The surface in question belongs to a bacterial HEPN domain-containing protein. It runs across helices and neighbouring loops, mixing charged side chains with aromatic and aliphatic ones, and the design meant to cover it is a 63-residue minibinder. Every structure here is computed, and every verdict on binding is a prediction from a modelled interface, not a measurement.

The target sequence: MADLEQARSMLRMAYKDFNALIGMQENSLFADEIFGLHVQQAVEKALKAWLCVNEDIYPLTHELARLLVLLENHGADVEKFWPLVQFTMFAVQARYEEGISDLDEPINRAIEIENVRELLTHVEQRIAA

The starting binder: MVEINSDKYNAGAREVEDKIYLLLYKKDAPPSEPILAAIAPKGTTKRVIEKDEDGDKIYFKVN

Here is the predicted structure of the unmutated complex.
């Protein structure tokens, strides 16, 4: 059974992180690491809200790829949101013994804000359906 | 080049647009638990280059 109340609550929290991204867009006093952390947090919460709509139990994880795989396993089309997994690194420190995770390109704040907005809008539509 | 300990991890990949997202799966964990290891350009290939007491070291060649 879908938990729409929890989904709405998680999405409201995701929008708080999203609003922080808007506030940081043109303000170089905020380091890219801080911006990236809030991208990760907004995306994590949005994906967890989406899992609540699908009646999935979401794990306690910051690994965005895991959340996307869980959604995909239940039939969601997540292809266009995969690039957002690159922000996992901002919530994770020294997690891998043998792995490497790094951003190859500088963050374009305007582009990432629109990518996050697209995800949030998508999840809103799922909750309203 | 990405170095992976194959005794602890299976390696997978997901290709989206012009990128490959290199994923690790702990051998003792469910297959729904990927860990993002690297993001590489399309065309990256996997190679096993060496073995030692700590297991296989798997390298990905970036073209």
């Amino acid at each position: 059974m879908a938990d729409l109340e929890q989904a709405r609550s998680m999405l409201r929290m995701a929008y708080k992180d999203f609003n922080a991204l808007i506030g940081m867009q043109e303000n170089s006093l905020f380091a890219d690491e801080i911006f990236g952390l809030h991208v990760q947090q907004a995306v994590e919460k949005a994906l967890k809200a989406w899992l609540c709509v699908n009646e999935d139990i979401y794990p306690l994880t910051h690994e965005l790829a895991r959340l996307l795989v869980l959604l995909e396993n239940h039939g969601a089309d997540v292809e266009k949101f995969w690039p957002l997994v690159q922000f996992t690194m901002f919530a994770v420190q020294a997690r891998y013994e043998e792995g490497i995770s790094d951003l190859d390109e500088p963050i374009n704040r305007a582009i990432e804000i629109e990518n996050v907005r697209e995800l949030l809008t998508h999840v809103e539509q799922r909750i309203a359906a | 080049m990405v170095e992976i300990n194959s005794d602890k991890y299976n390696a997978g990949a997901r290709e989206v647009e012009d990128k490959i997202y290199l994923l690790l799966y702990k051998k003792d964990a469910p297959p729904s638990e990927p860990i993002l290891a690297a993001i590489a350009p399309k065309g990256t290939t996997k190679r096993v280059i060496e073995k030692d007491e700590d297991g296989d070291k798997i390298y990905f060649k970036v073209n």

The starting binder has no reliable modelled position on the target. Each variant is compared with the parent sequence, meaning the best design up to that point.

The first variant combines E3D and K19L, in the binder's first and third strands, and ranks worse. One swap shortens an acid and the other trades a positive charge for a hydrophobic group. Neither design docks convincingly, so contacts cannot explain the difference, and both swaps are dropped.

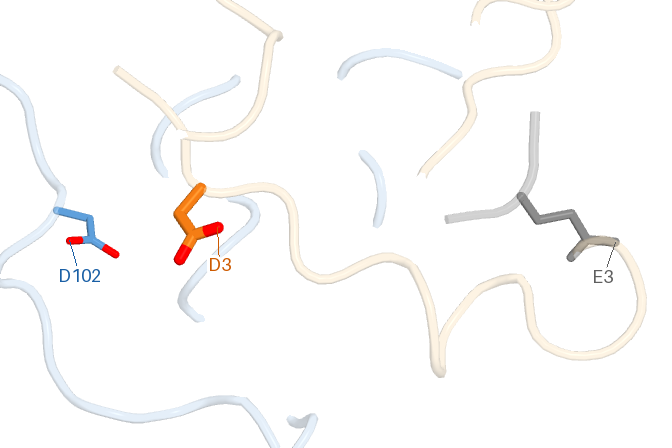
E3D near target D102, with the old binder laid onto the new pose; in close-ups the old side chain is gray, the new one orange and target residues blue. Dashes in these pictures mark polar contacts in a single prediction; the text follows the consensus of the predictions, so the two can differ.

With E50Y, in the fifth strand, computed binding goes up. The model now settles on a pose, though the tyrosine makes no consistent contact with the target. The benefit may be indirect, since tyrosine generally suits a strand better than glutamate does. E50Y enters the parent sequence.

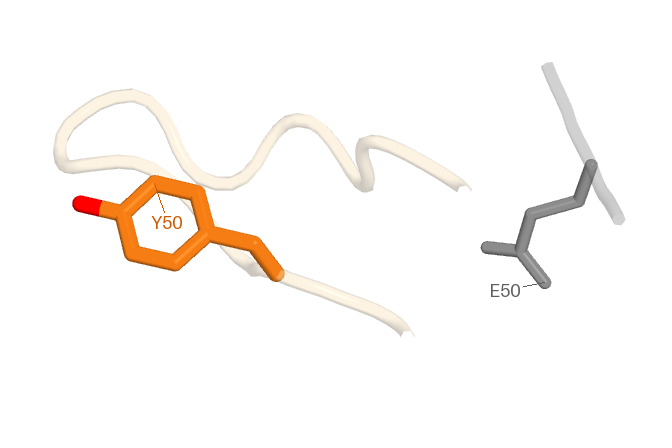
E50Y, with the old binder laid onto the new pose and no target residue close enough to draw.

V48F, on the same strand, is predicted to improve binding. The valine had no lasting contact, whereas the longer phenylalanine reaches target D102. Elsewhere, binder K19 now meets target L103, and binder L36 lies against target I100 while forming a backbone hydrogen bond to target Y96. The ring seems to help seat the binder along this loop, and it is kept.

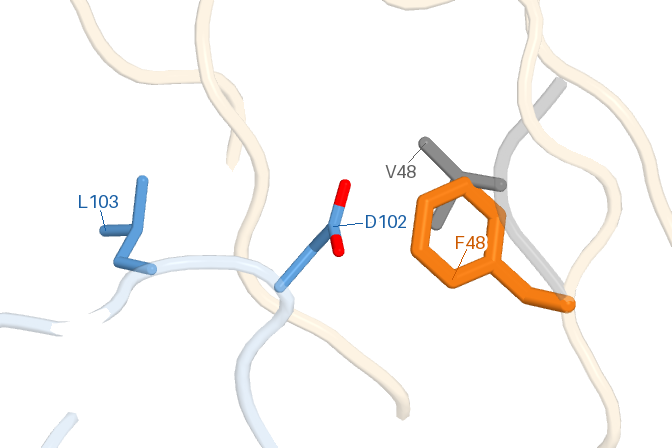
V48F with target D102 and L103.

The pair S32T and I49T outperforms the parent sequence in silico. Loop position 32 only grazes target R66, V69 and N73 before and after, while position 49 loses a faint touch on target E97. These contacts do not explain the gain, and neither swap can be credited alone. Both carry forward.

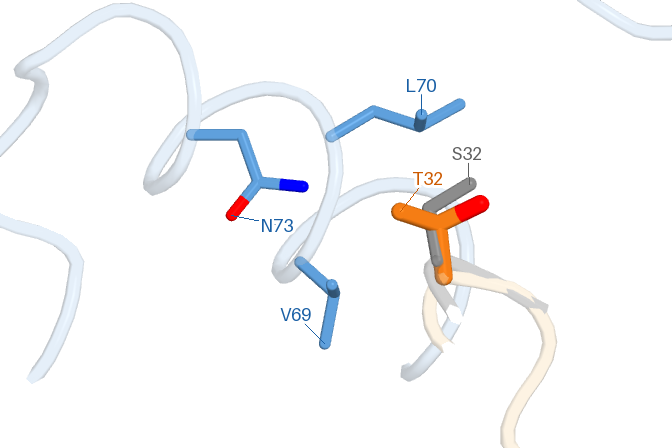
S32T with target V69, L70 and N73.

Y21F together with I35Y makes the modelled interaction weaker. In the third strand, phenylalanine keeps the tyrosine's contacts with target W82, P83 and V85 and adds Q86. Position 35, in the fourth strand, just brushes target E63 either way, and binder T32 gains contact with target L70. Nothing here accounts for the decline, and the pair is discarded.

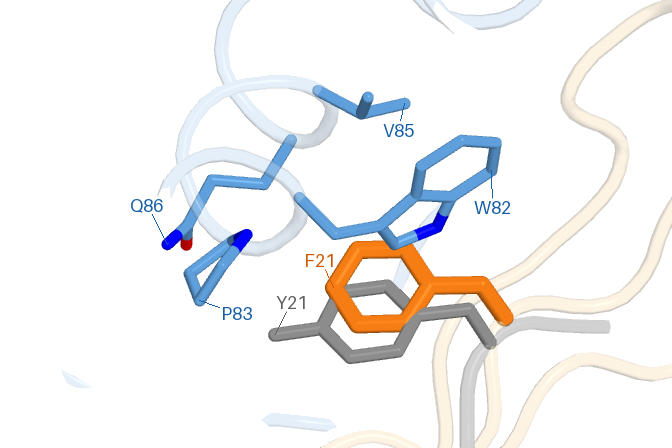
Y21F with target W82, P83, V85 and Q86.

A variant carrying R14Y and Y21L ranks far worse and has no dependable pose. In the parent sequence, R14 in the second strand forms salt bridges with target E72 and E79 and rests on target W82, beside the patch that binder Y21 covers. Removing the charge and the ring together probably undermines this side of the interface, so both original residues stay.

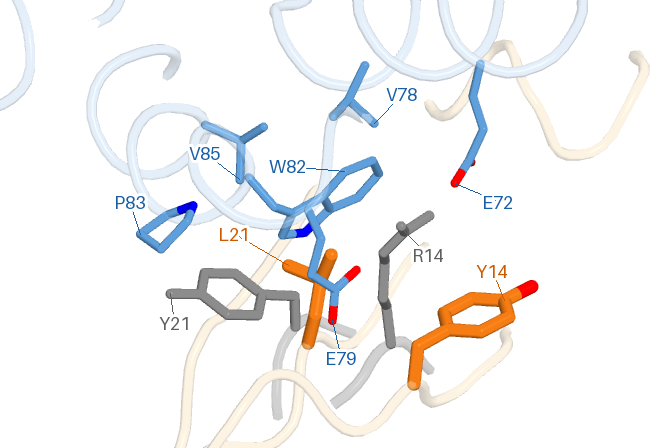
Y21L and R14Y laid onto the earlier design's pose, with target E72, E79, W82, P83 and V85.

Y21F on its own sends computed binding down. The ring still lies on target W82 and V85, but here it exchanges P83 for Q86. Only a hydroxyl has been removed, which suggests that this group helps position the ring or suits its partly polar surroundings, although no hydrogen bond to the target is evident. Tyrosine remains.

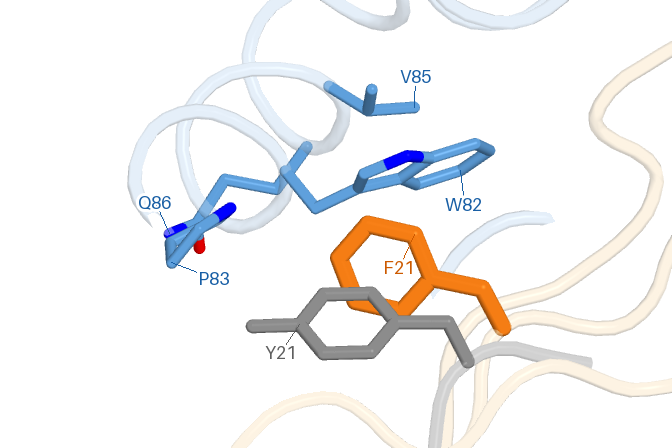
Y21F with target W82, P83, V85 and Q86.

A38H, in the fourth strand, leaves predicted binding about level. Alanine had no regular partner, while histidine sits against target I100, S101 and D102, hydrogen bonding to D102 and to the backbone of I100. Binder T32 also reaches target L70. The cost of pulling polar groups out of water may cancel the value of the new bonds, and the swap is not adopted.

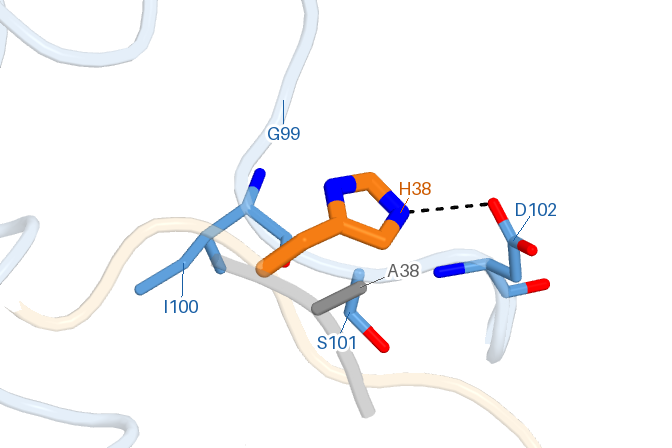
A38H with target I100, S101 and D102.

Combining R14Y with K19G is predicted to impair binding severely. The model can no longer place the binder with confidence. Along with the arginine's salt bridges, this variant gives up one between binder K19 and target E105, and glycine may also loosen the third strand. Both variants containing R14Y have lost the pose, though each has a second swap that could contribute. The parent sequence stands.

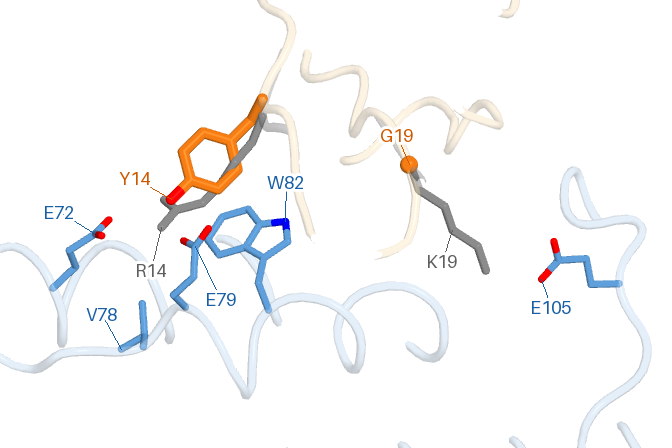
R14Y and K19G laid onto the earlier design's pose, with target E72, E79, W82 and E105.

With P34V and I35Y, neighbours in the fourth strand, the modelled interaction gets stronger. Valine keeps the proline's contacts with target R66 and V69 but not A65. Tyrosine now lies properly against target E63, and binder T32 settles onto target L70 and N73. I35Y made only a glancing contact when it last appeared, next to proline, so the more strand-friendly valine may help present the ring. Both swaps join the parent sequence.

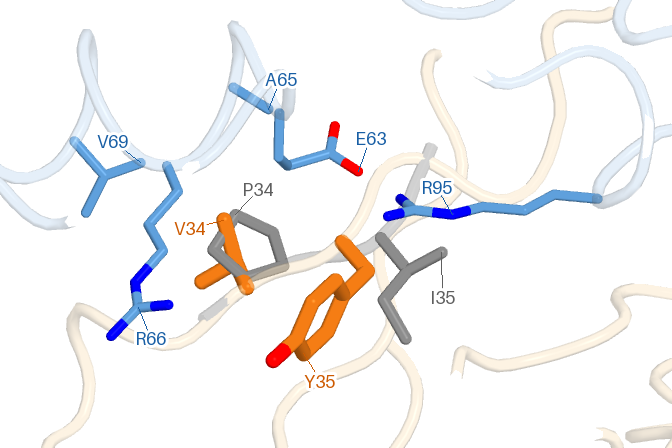
P34V and I35Y with target E63, A65, R66 and V69.

P31Q plus L36F underperforms in silico. The loop glutamine replaces a light touch on target V69 with a backbone hydrogen bond to target N73. Position 36 keeps its backbone bonds to target E63 and Y96, but its side chain shifts from V85 and I100 to V85, Q86 and Y96. Binder Y35 gains target R66, yet binder V16 and Y21 lose target W82, and binder T32 loses target V69. The bulkier ring may be nudging the sheet out of place, though the loop swap could share the blame. Neither is retained.

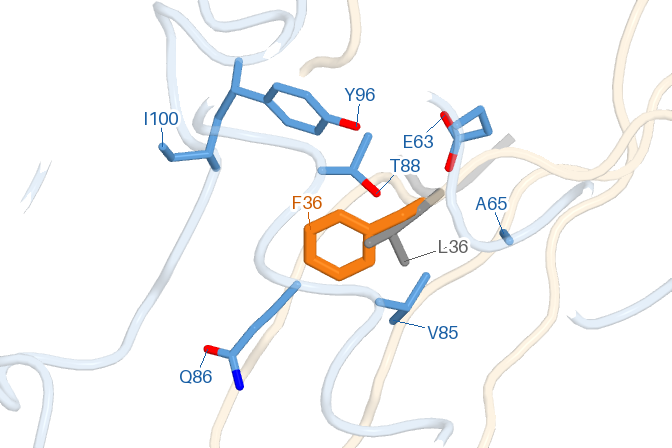
L36F with target E63, V85, Q86, Y96 and I100.

V34K brings a steep fall in computed binding. Valine fits snugly against target R66 and V69, whereas lysine only skims them, along with E63 and A65. A long, positive side chain is plausibly a poor match for a spot lined by an arginine and small hydrophobic groups. Valine stays.

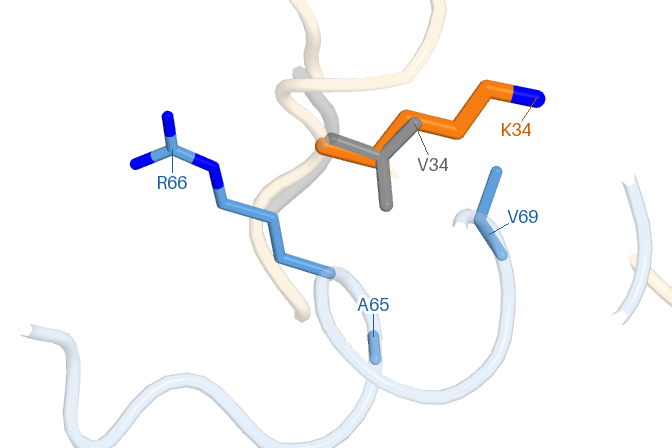
V34K with target A65, R66 and V69.

A38V and E53P together rank worse. Valine at 38 makes only marginal contact with target I100 and D102. In the loop, proline still touches target R95 but cannot form the glutamate's salt bridge to it. That missing charge pair is a likely, though not isolated, cause, and both swaps are set aside.

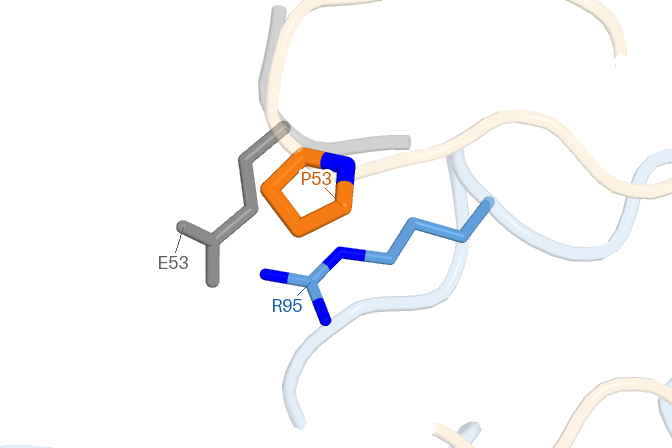
E53P with target R95.

For A37V with K46V, the modelled interaction is much weaker. Position 37 stays at the fringe of target Y96 and I100, but position 46, in the fifth strand, loses both its packing and its salt bridge with target D102. The backbone hydrogen bond from binder I39 to D102 also disappears, as does the salt bridge between binder K51 and target E97. The lysine may help secure this whole loop, or the larger residue at 37 may displace it. The parent sequence is unchanged.

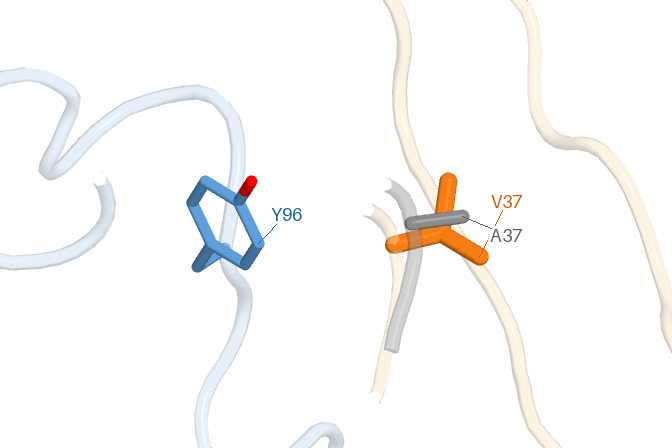
A37V with target Y96.

V34P with Y35A ranks far below the parent sequence. Proline restores its earlier contacts with target A65, R66 and V69, but alanine hardly reaches target E63, and binder T32 comes away from target N73. This reverses gains that arrived with valine and tyrosine, without showing which matters more. The variant is dropped.

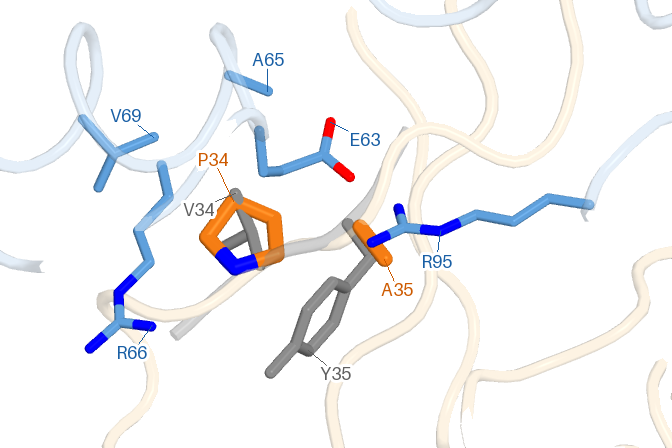
V34P and Y35A with target E63, A65, R66 and V69.

Pairing V34P with Y35N lowers computed binding sharply. Both positions now hydrogen bond to target R66, position 34 through the backbone. However, the tyrosine's packing on target E63 is gone, binder T32 loses target N73, and binder L23 loses target W82. The added polar bonds apparently cannot replace that close fit, so V34 and Y35 remain.

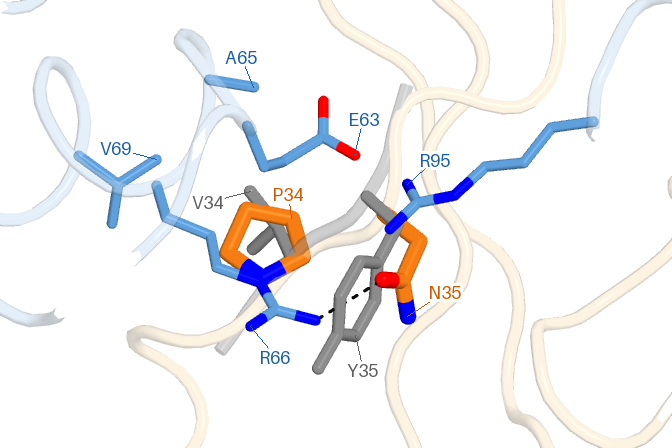
V34P and Y35N with target E63, A65, R66 and V69.

R14N is predicted to impair binding heavily. Asparagine still touches target W82, but it is short and neutral, and the salt bridges to target E72 and E79 vanish. Binder V16 also slips off target P83. This lone swap, consistent with both R14Y variants, points to a need for a long, positive side chain here. Arginine is kept.

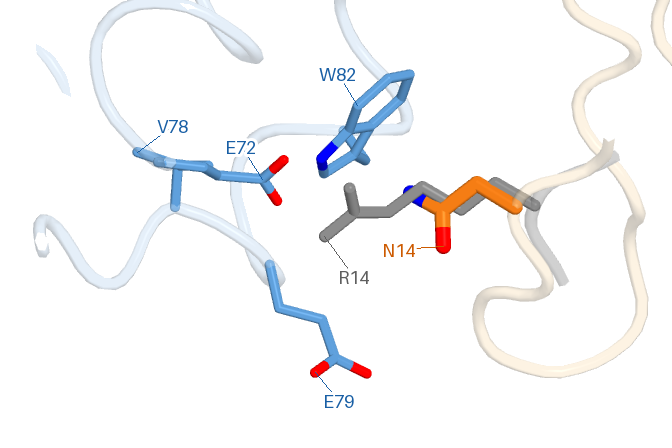
R14N with target E72, E79 and W82.

The overall best design carries S32T, P34V, I35Y, V48F, I49T and E50Y. It ranks far better than the start and has a confidently predicted interface.

Its sequence: MVEINSDKYNAGAREVEDKIYLLLYKKDAPPTEVYLAAIAPKGTTKRFTYKDEDGDKIYFKVN

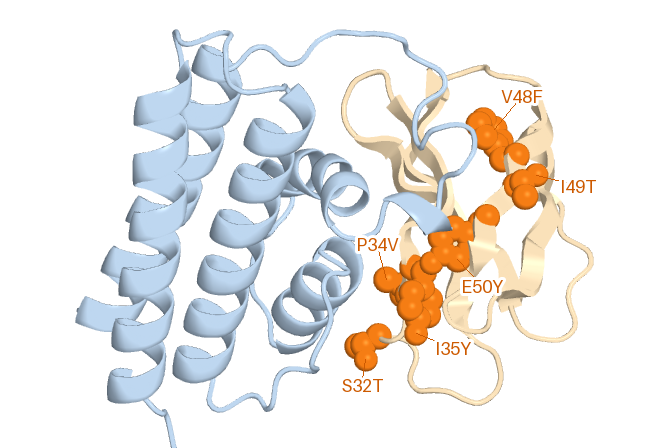
The final complex, with the target pale blue, the binder pale orange and side chains that differ from the start shown as orange spheres.

On the target's helices, the predictions favor arginine at binder position 14, facing target E72 and E79, and hydrophobic cover for target W82 from binder V16, Y21 and L23, with tyrosine preferred to phenylalanine at 21. They also favor a compact, uncharged valine at 34 against target R66 and V69, paired with tyrosine at 35 on target E63 and supported by binder T32.

Along the target's loops, the favored design uses backbone hydrogen bonds from binder L36, I39 and K51, flanked by complementary charges: binder K46 with target D102, binder K51 and K57 with target E97, and binder E53 with target R95. Aromatics at 48 and 50 each improve predicted binding. In the final model Y50 rests on target R95 and Y96, while F48 is no longer among the main contacts.

The predictions argue against removing the charge at 14 or putting lysine at 34. With less certainty, because the swaps came in pairs, they also argue against neutralizing 46 or 53, shrinking 35, or enlarging 36 or 37. Extra hydrogen bonds alone are no reason to expect stronger binding on this surface, especially when they come at the expense of close packing.